# Nanobody swaps against FtsJ

An isoleucine on one helix of the target, cell division protein FtsJ from Paenibacillaceae, lies among leucine and valine side chains of our starting nanobody. Every structure and binding effect described here is predicted by computer, not measured.

Target sequence: MTNTENKPKIHLYMDDWRPCPEGFALARTGEECLTLLRDCEVGILSLDHEMGPDEPSGSEVAARIVANGTFPKEIYLHTSSEYGRRSMYEILYAGKPEHVILHRDSMPEDVRRRAAAEQSQS

Starting nanobody: EVQLQASGGGLVQAGGSLRLSCAASGSVSSILAMAWYRQSPGKERELVAKSAGIFKNYADSVKGRFTISNDAAKNTVDLQMNSLKPEDTAVYYCNAVKLYRSGGDLLVSNVWGQGTQVTVSS

Modelled complex:
């Protein structure tokens, strides 16, 4: 039995190899990312597309977010793959509610600093 | 492949109601979202309402008057149009956004139904 009334509030970074930004929880796989989206209140989610061999790509994770309805408040895409960026964006855009903010690009530095400051204050 | 069949259009007096229905057939499990668009003569096709998972989005001009609903068991999406106005006169199109794979890539494409005329008089 899950208690959802007091879900942890986090920022989430999904990447199979890059260092996690300060103030973010890390998901090294798509399944970890989806679990955290289900079990936590996620403010910022930053997604990569390339997740390594035999792992769901960021596009597959995006499709699962839409299917499950487990959106964060705000989404950034930090992939260097133009295909991956377009694919994730198009999937998320098609499925997102109006209040979810979707960006095509990676987090700007000021956003990362604000997220780090927010978590250190809580 | 996904095929879309739209129905329910017609002539109605201002203040009246119509219900449009869109039935999807074929590989319907690949559908990410379904929507209704409309196009008036001399204007671009515009989004009227979209259903993706549990989320529904509406154009500002129809909020409070139109309701999109879906029946997953029948693979249908309906548009209930109440308090119709002459400016709602248009050809209405059902749209589905579907996922597909090509060479290991996860891609998005749009499928369109044939238009159905809605005419709102005086």
């Amino acid at each position: 039995m899950t208690n959802t009334e007091n879900k942890p509030k986090i920022h989430l970074y999904m990447d199979d190899w890059r260092p996690c930004p300060e103030g973010f929880a890390l998901a090294r796989t798509g399944e970890e990312c989806l679990t955290l989206l289900r079990d936590c209140e996620v403010g910022i989610l930053s997604l990569d597309h390339e997740m390594g061999p035999d792992e769901p790509s960021g596009s597959e994770v995006a499709a699962r977010i839409v299917a499950n309805g487990t959106f964060p408040k705000e989404i950034y895409l930090h992939t260097s793959s133009e295909y991956g960026r377009r694919s994730m964006y198009e999937i998320l855009y098609a499925g997102k509610p109006e209040h979810v903010i979707l960006h095509r690009d990676s987090m700007p530095e000021d956003v990362r600093r604000r997220a780090a400051a927010e978590q250190s204050q809580s | 492949e996904v095929q879309l069949q739209a129905s329910g259009g017609g002539l109605v007096q201002a203040g009246g109601s119509l219900r449009l229905s869109c039935a999807a057939s074929g590989s319907v499990s690949s559908i990410l979202a379904m929507a209704w668009y409309r196009q008036s003569p001399g204007k671009e096709r515009e989004l009227v309402a979209k259903s993706a998972g549990i989320f529904k989005n509406y154009a500002d001009s129809v909020k409070g008057r139109f309701t999109i609903s879906n029946d997953a068991a029948k693979n249908t999406v309906d548009l209930q149009m109440n308090s119709l106005k002459p400016e709602d006169t248009a050809v209405y199109y059902c749209n589905a956004v579907k996922l597909y794979r090509s060479g290991g890539d996860l891609l998005v494409s749009n499928v369109w139904g044939q238009g159905t005329q809605v005419t709102v008089s005086s």

Numbering runs sequentially along each chain, not by an antibody scheme. The isoleucine is target I91, approached by the binder loops CDR1 and CDR3, while CDR2 reaches the target loops around G69 and P97. Each round makes swaps in the parent sequence, the best design so far.

## Round 1: K50P and A52N

In CDR2, K50 hydrogen-bonds to the backbone of target Y93 and A94, and A52 rests on target G95. The variant comes out behind in the prediction. N52 bonds to the G95 backbone, but P50 makes no lasting contact, and CDR3 lets go of target Y83. Proline probably cannot replace lysine's long hydrogen-bond donor.

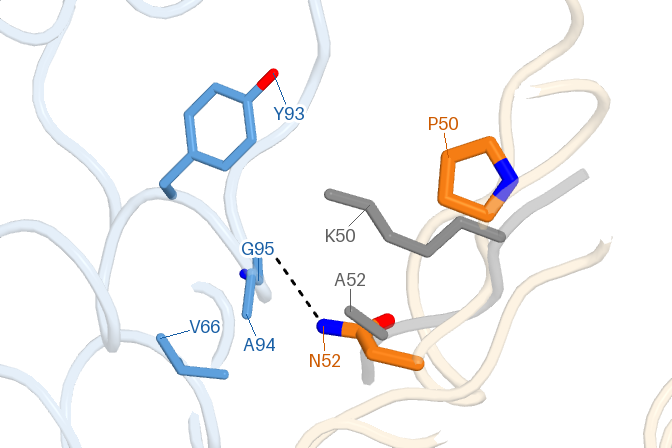
A52N and K50P near target Y93, A94 and G95, with old side chains gray, new ones orange and target residues blue. Here and below, any dashes link polar atoms that lie close in one sampled model; some don't hold up in repeat predictions, and the text doesn't count them.

## Round 2: A52P and F55V

Binder A52 sits against target G95, and F55 against G69, F71 and P97. This pair ranks far lower. No reliable complex emerges, so contacts cannot explain the result, though proline may distort CDR2.

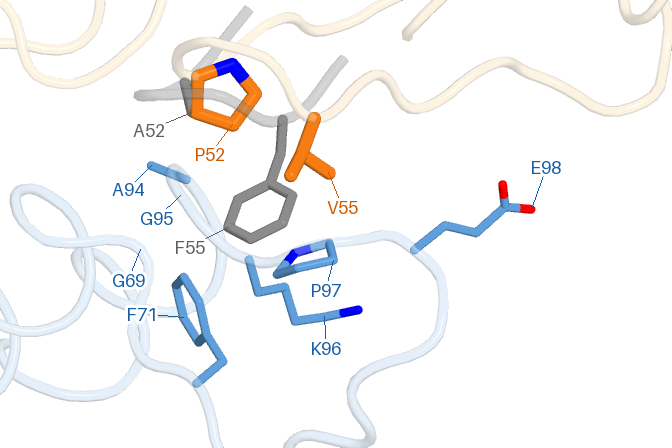
F55V and A52P with target G69, F71, G95 and P97.

## Round 3: K50L and R101K

Binder K50 bonds to the target backbone, while R101 in CDR3 forms a salt bridge with target E60. The prediction puts the variant far behind and cannot place it with confidence. Since R101K keeps its charge, losing the amino group of K50 is a plausible but unproven cause.

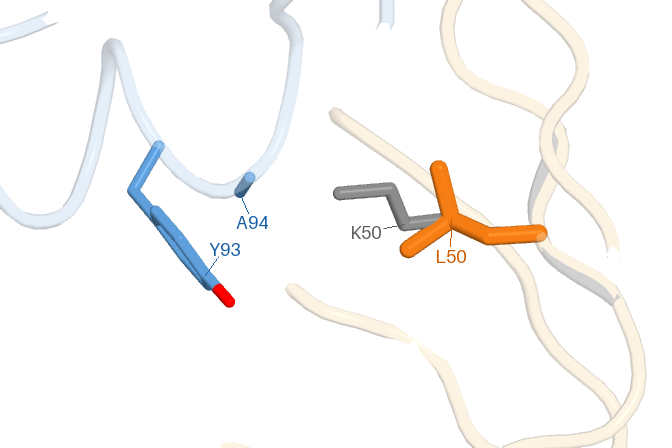
K50L, laid onto the earlier design's pose, beside target Y93 and A94.

## Round 4: F55N and L107S

Binder F55 covers target G69, F71 and P97, and L107 in CDR3 leans on target Y83. The variant ranks higher, and both swaps enter the parent sequence. N55 keeps only the P97 contact, and S107 grazes target S87. Reduced contact does not explain a gain; perhaps polar side chains suit these positions better.

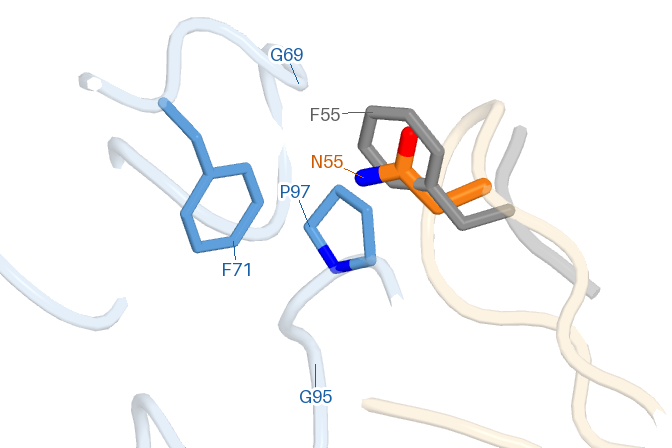
F55N among target G69, F71, G95 and P97.

## Round 5: K50V and N57M

Binder K50 bonds to the backbone of target Y93 and A94. N57 bonds to that of K96 and E98 and touches P97 and E98. The result ranks lower. V50 only brushes A94, and M57 keeps the packing without the bonds. Neither new side chain can donate a hydrogen bond, a likely handicap against exposed backbone.

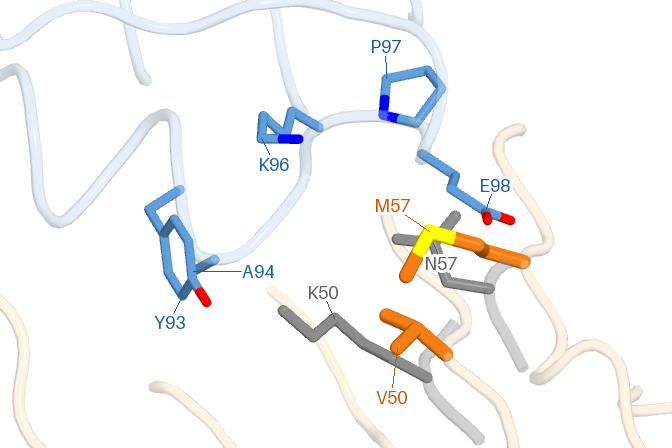
N57M and K50V with target Y93, A94 and K96 to E98.

## Round 6: G53W and N57E

In CDR2, G53 hardly reaches target V66 and A67, while N57 bonds to the backbone of target K96 and E98. This design falls far behind in the prediction. W53 lies against V66 and A67, and E57 loses the backbone bonds while bringing negative charge near E98. Tryptophan's bulk or glutamate's longer reach may be responsible.

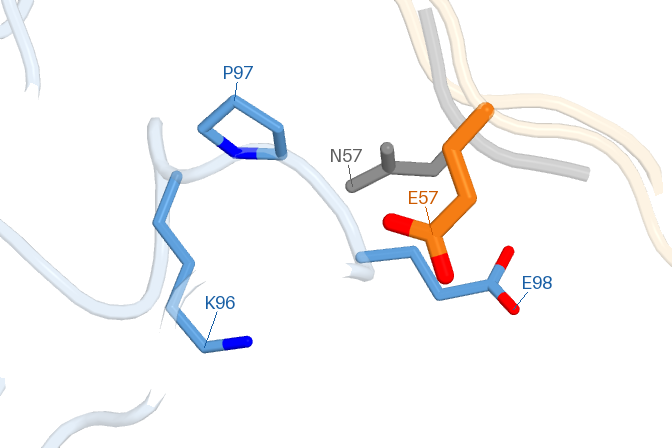
N57E beside target K96, P97 and E98.

## Round 7: G53S and N57D

Again binder G53 starts by skimming target V66 and A67, and N57 by bonding to K96 and E98. The variant comes out ahead in the prediction and becomes the parent sequence. S53 bonds to the A67 backbone, and D57 keeps the E98 backbone bond despite their like charges. Binder K50 and N55 gain bonds to the backbone of target K96 and G69, respectively. In the framework, K63 loses its salt bridge with E98, but D60 no longer sits near that like charge. The added backbone bonds probably outweigh the costs, though neither swap can be credited alone.

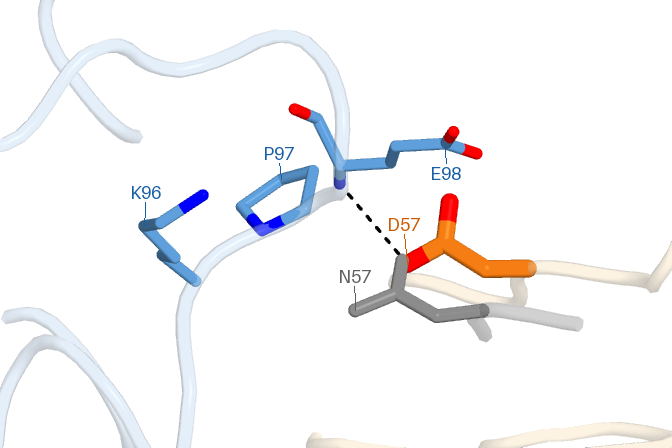
N57D beside target K96, P97 and E98.

## Round 8: K50I and N55S

Binder K50 now bonds to the backbone of target A94 and K96, and N55 to that of G69. The pair ranks far lower, with no dependable binding arrangement to inspect. Isoleucine cannot supply lysine's bonds, and serine may be too short to supply asparagine's.

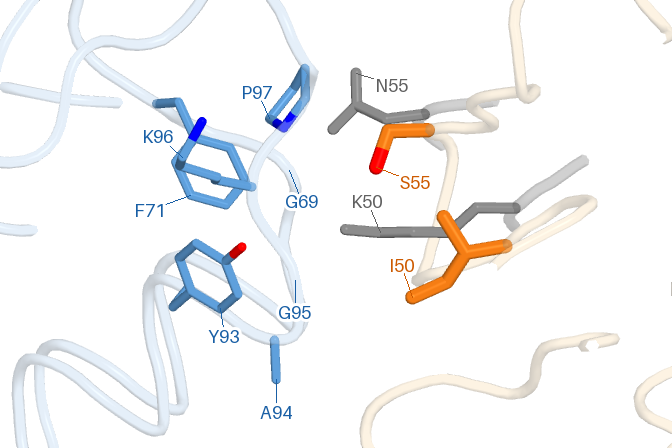
N55S and K50I with target G69, A94, K96 and P97.

## Round 9: L32F and L99V

L32 in CDR1 touches target V66 and I91, and L99 in CDR3 also meets I91. The prediction leaves this variant far behind. Both positions keep those contacts, and F32 adds target A63, but CDR2 shifts its backbone bonds and A52 leaves target G95. Reshaping the hydrophobic cluster may displace the neighboring loop.

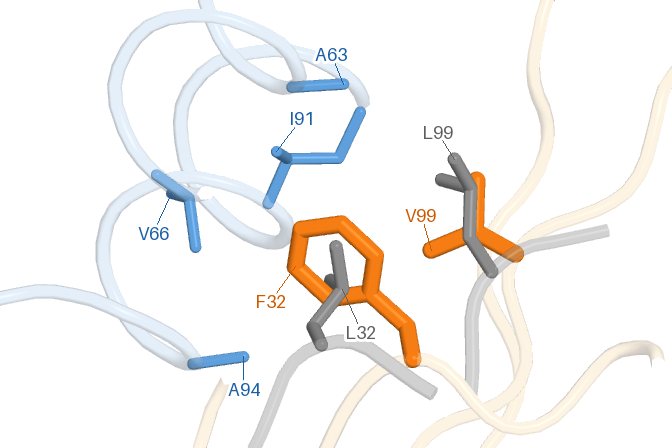
L32F and L99V around target A63, V66, I91 and A94.

## Round 10: L32S and V108N

Binder L32 lies on target V66 and I91, and V108 in CDR3 on E90 and I91. Together the swaps rank far lower. S32 scarcely reaches V66, N108 bonds to the E90 backbone, and neither touches I91. The new bond apparently cannot repay the lost hydrophobic cover.

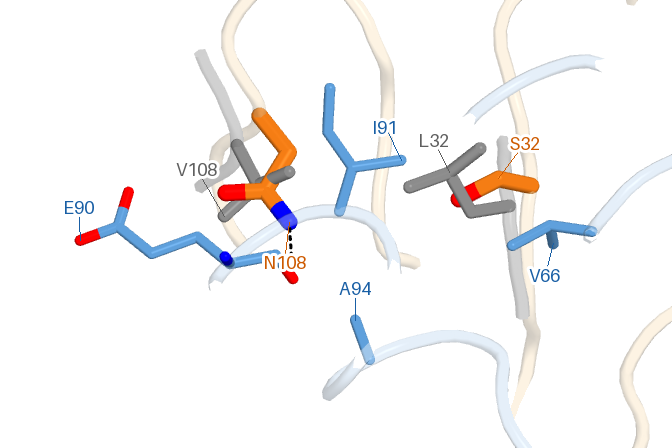
V108N and L32S around target V66, E90 and I91.

## Round 11: S53G and N55Y

Binder S53 and N55 bond to the backbone of target A67 and G69, respectively. The variant lands far behind in the prediction. Y55 keeps the G69 bond and spreads over G69, F71 and P97, but G53 loses A67, and binder I54 and D57 lose packing. The missing hydroxyl, the larger ring or both may unsettle CDR2.

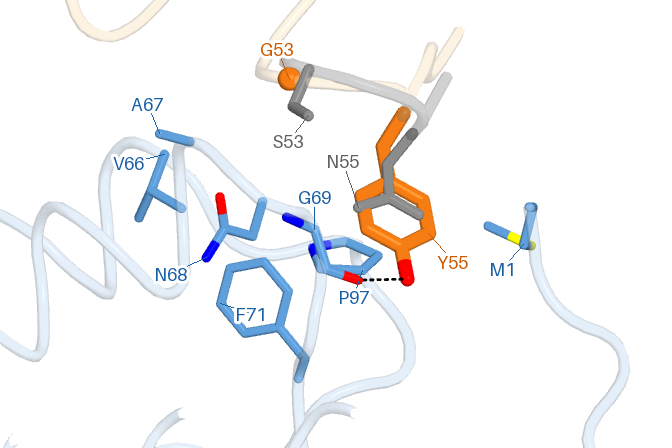
N55Y and S53G near target A67, G69, F71 and P97.

## Round 12: S53Q and V108M

Binder S53 bonds to target A67, while V108 nestles against E90 and I91. This design ranks far below the parent sequence. Its placement is too uncertain to reveal contacts, but the longer side chains may not fit.

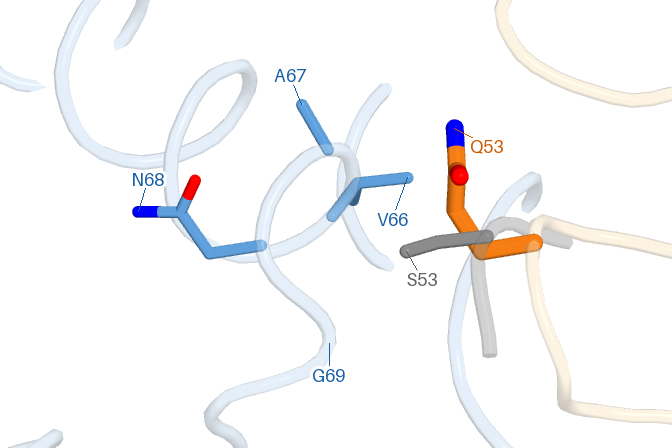
S53Q beside target V66 to G69.

## Round 13: N55F and L106N

Binder N55 bonds to target G69. L106 in CDR3 contacts target S59, E60 and I91, and its backbone bonds to S87. The variant comes out behind in the prediction. F55 trades its bond for ring packing, and N106 gains bonds to S59 and E60, but both N106 and binder L32 lose I91. Uncovering that isoleucine may cost more than the new bonds return.

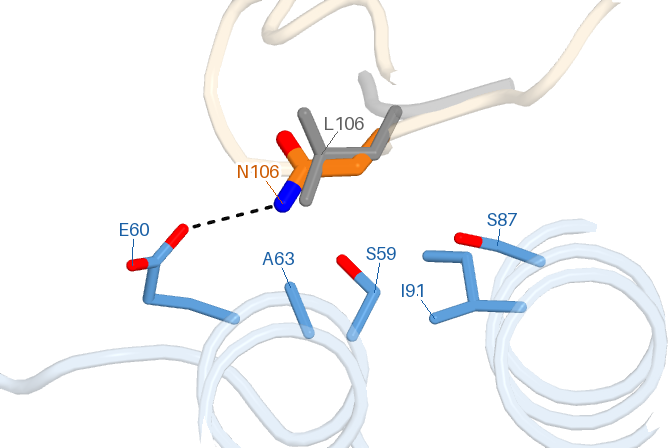
L106N among target S59, E60, S87 and I91.

## Round 14: I54L and L106Y

I54 in CDR2 rests on target G69, and binder L106 spans S59, E60 and I91. The pair ranks far lower. L54 has no stable contact and Y106 misses I91, while binder N55 loses its G69 bond and R101 its E60 salt bridge. Side-chain shape seems to matter as well as hydrophobicity.

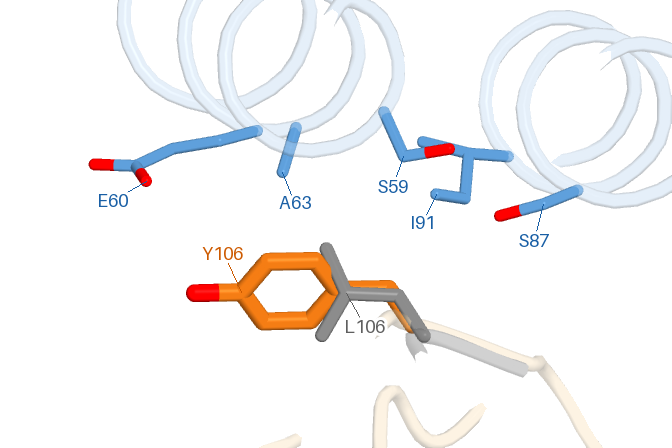
L106Y among target S59, E60, S87 and I91.

## Round 15: L32N and I54V

Binder L32 bridges target V66 and I91, and I54 meets G69. In the prediction, the variant trails far behind. N32 retains only V66, and the shorter V54 just grazes G69. Thinner packing at either place could account for the drop.

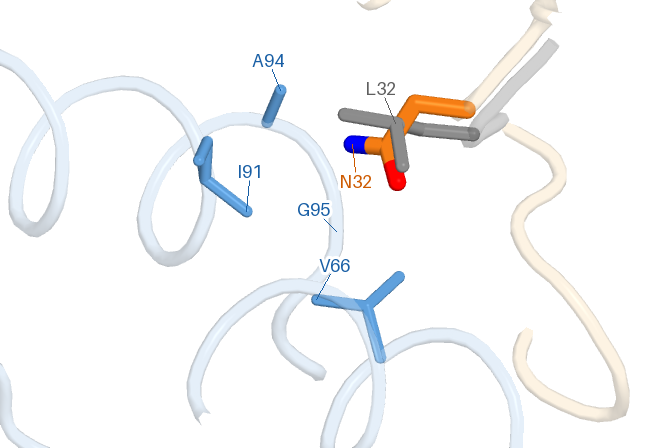
L32N near target V66 and I91.

## Round 16: L32M and A52Y

Binder L32 contacts target V66 and I91, and A52 faces G95. This combination ranks far lower. M32 keeps leucine's partners and Y52 extends to target K96 and P97, while binder I54 leaves G69. The contacts hardly explain so large a drop, though tyrosine may wedge CDR2 outward.

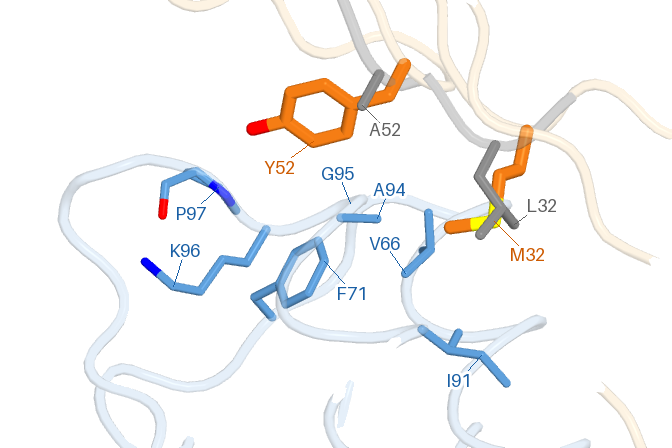
L32M and A52Y with target V66, I91 and G95 to P97.

## Round 17: V97Y and V108R

In CDR3, V97 touches target A94, and V108 touches E90 and I91. The variant comes out far behind in the prediction. Y97 still meets A94, and R108 forms a salt bridge with E90 but approaches the positive target R86. Binder L32 and L106 lose I91, suggesting that added bulk pries the cluster open.

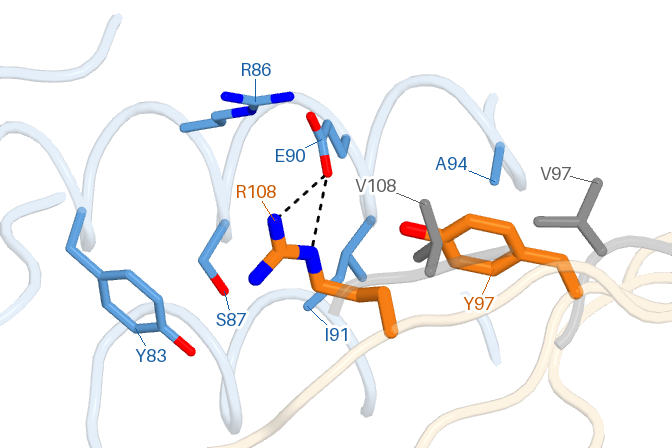
V108R and V97Y near target R86, E90, I91 and A94.

## The design with G53S, F55N, N57D and L107S

The best design overall comes from round 7, includes the swaps of round 4, and ranks far higher than the starting nanobody. Its interface is predicted with confidence.

Final sequence: EVQLQASGGGLVQAGGSLRLSCAASGSVSSILAMAWYRQSPGKERELVAKSASINKDYADSVKGRFTISNDAAKNTVDLQMNSLKPEDTAVYYCNAVKLYRSGGDLSVSNVWGQGTQVTVSS

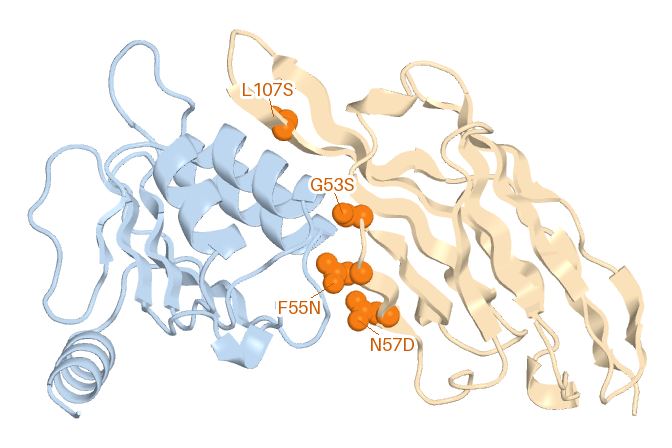
The whole final complex, with the target pale blue, the binder pale orange and side chains that differ from the start as orange spheres.

## What this target wants from a binder

Because the swaps come in pairs, preferences at single positions are inferences. The predictions favor aliphatic side chains around target I91: leucine at binder positions 32, 99 and 106 and valine at 108, with V97 on target A94 and R101 paired with target E60.

In CDR2, they favor hydrogen bonds to the target backbone, from the long K50 and the compact, polar S53, N55 and D57. A small A52 and a branched I54 lie against target G95 and G69.

The predictions argue against replacing K50 with a nonpolar residue, putting polar or bulky side chains around target I91, and filling CDR2 with aromatic rings. An extra hydrogen bond or salt bridge is not expected to help binding when it costs the packing on I91.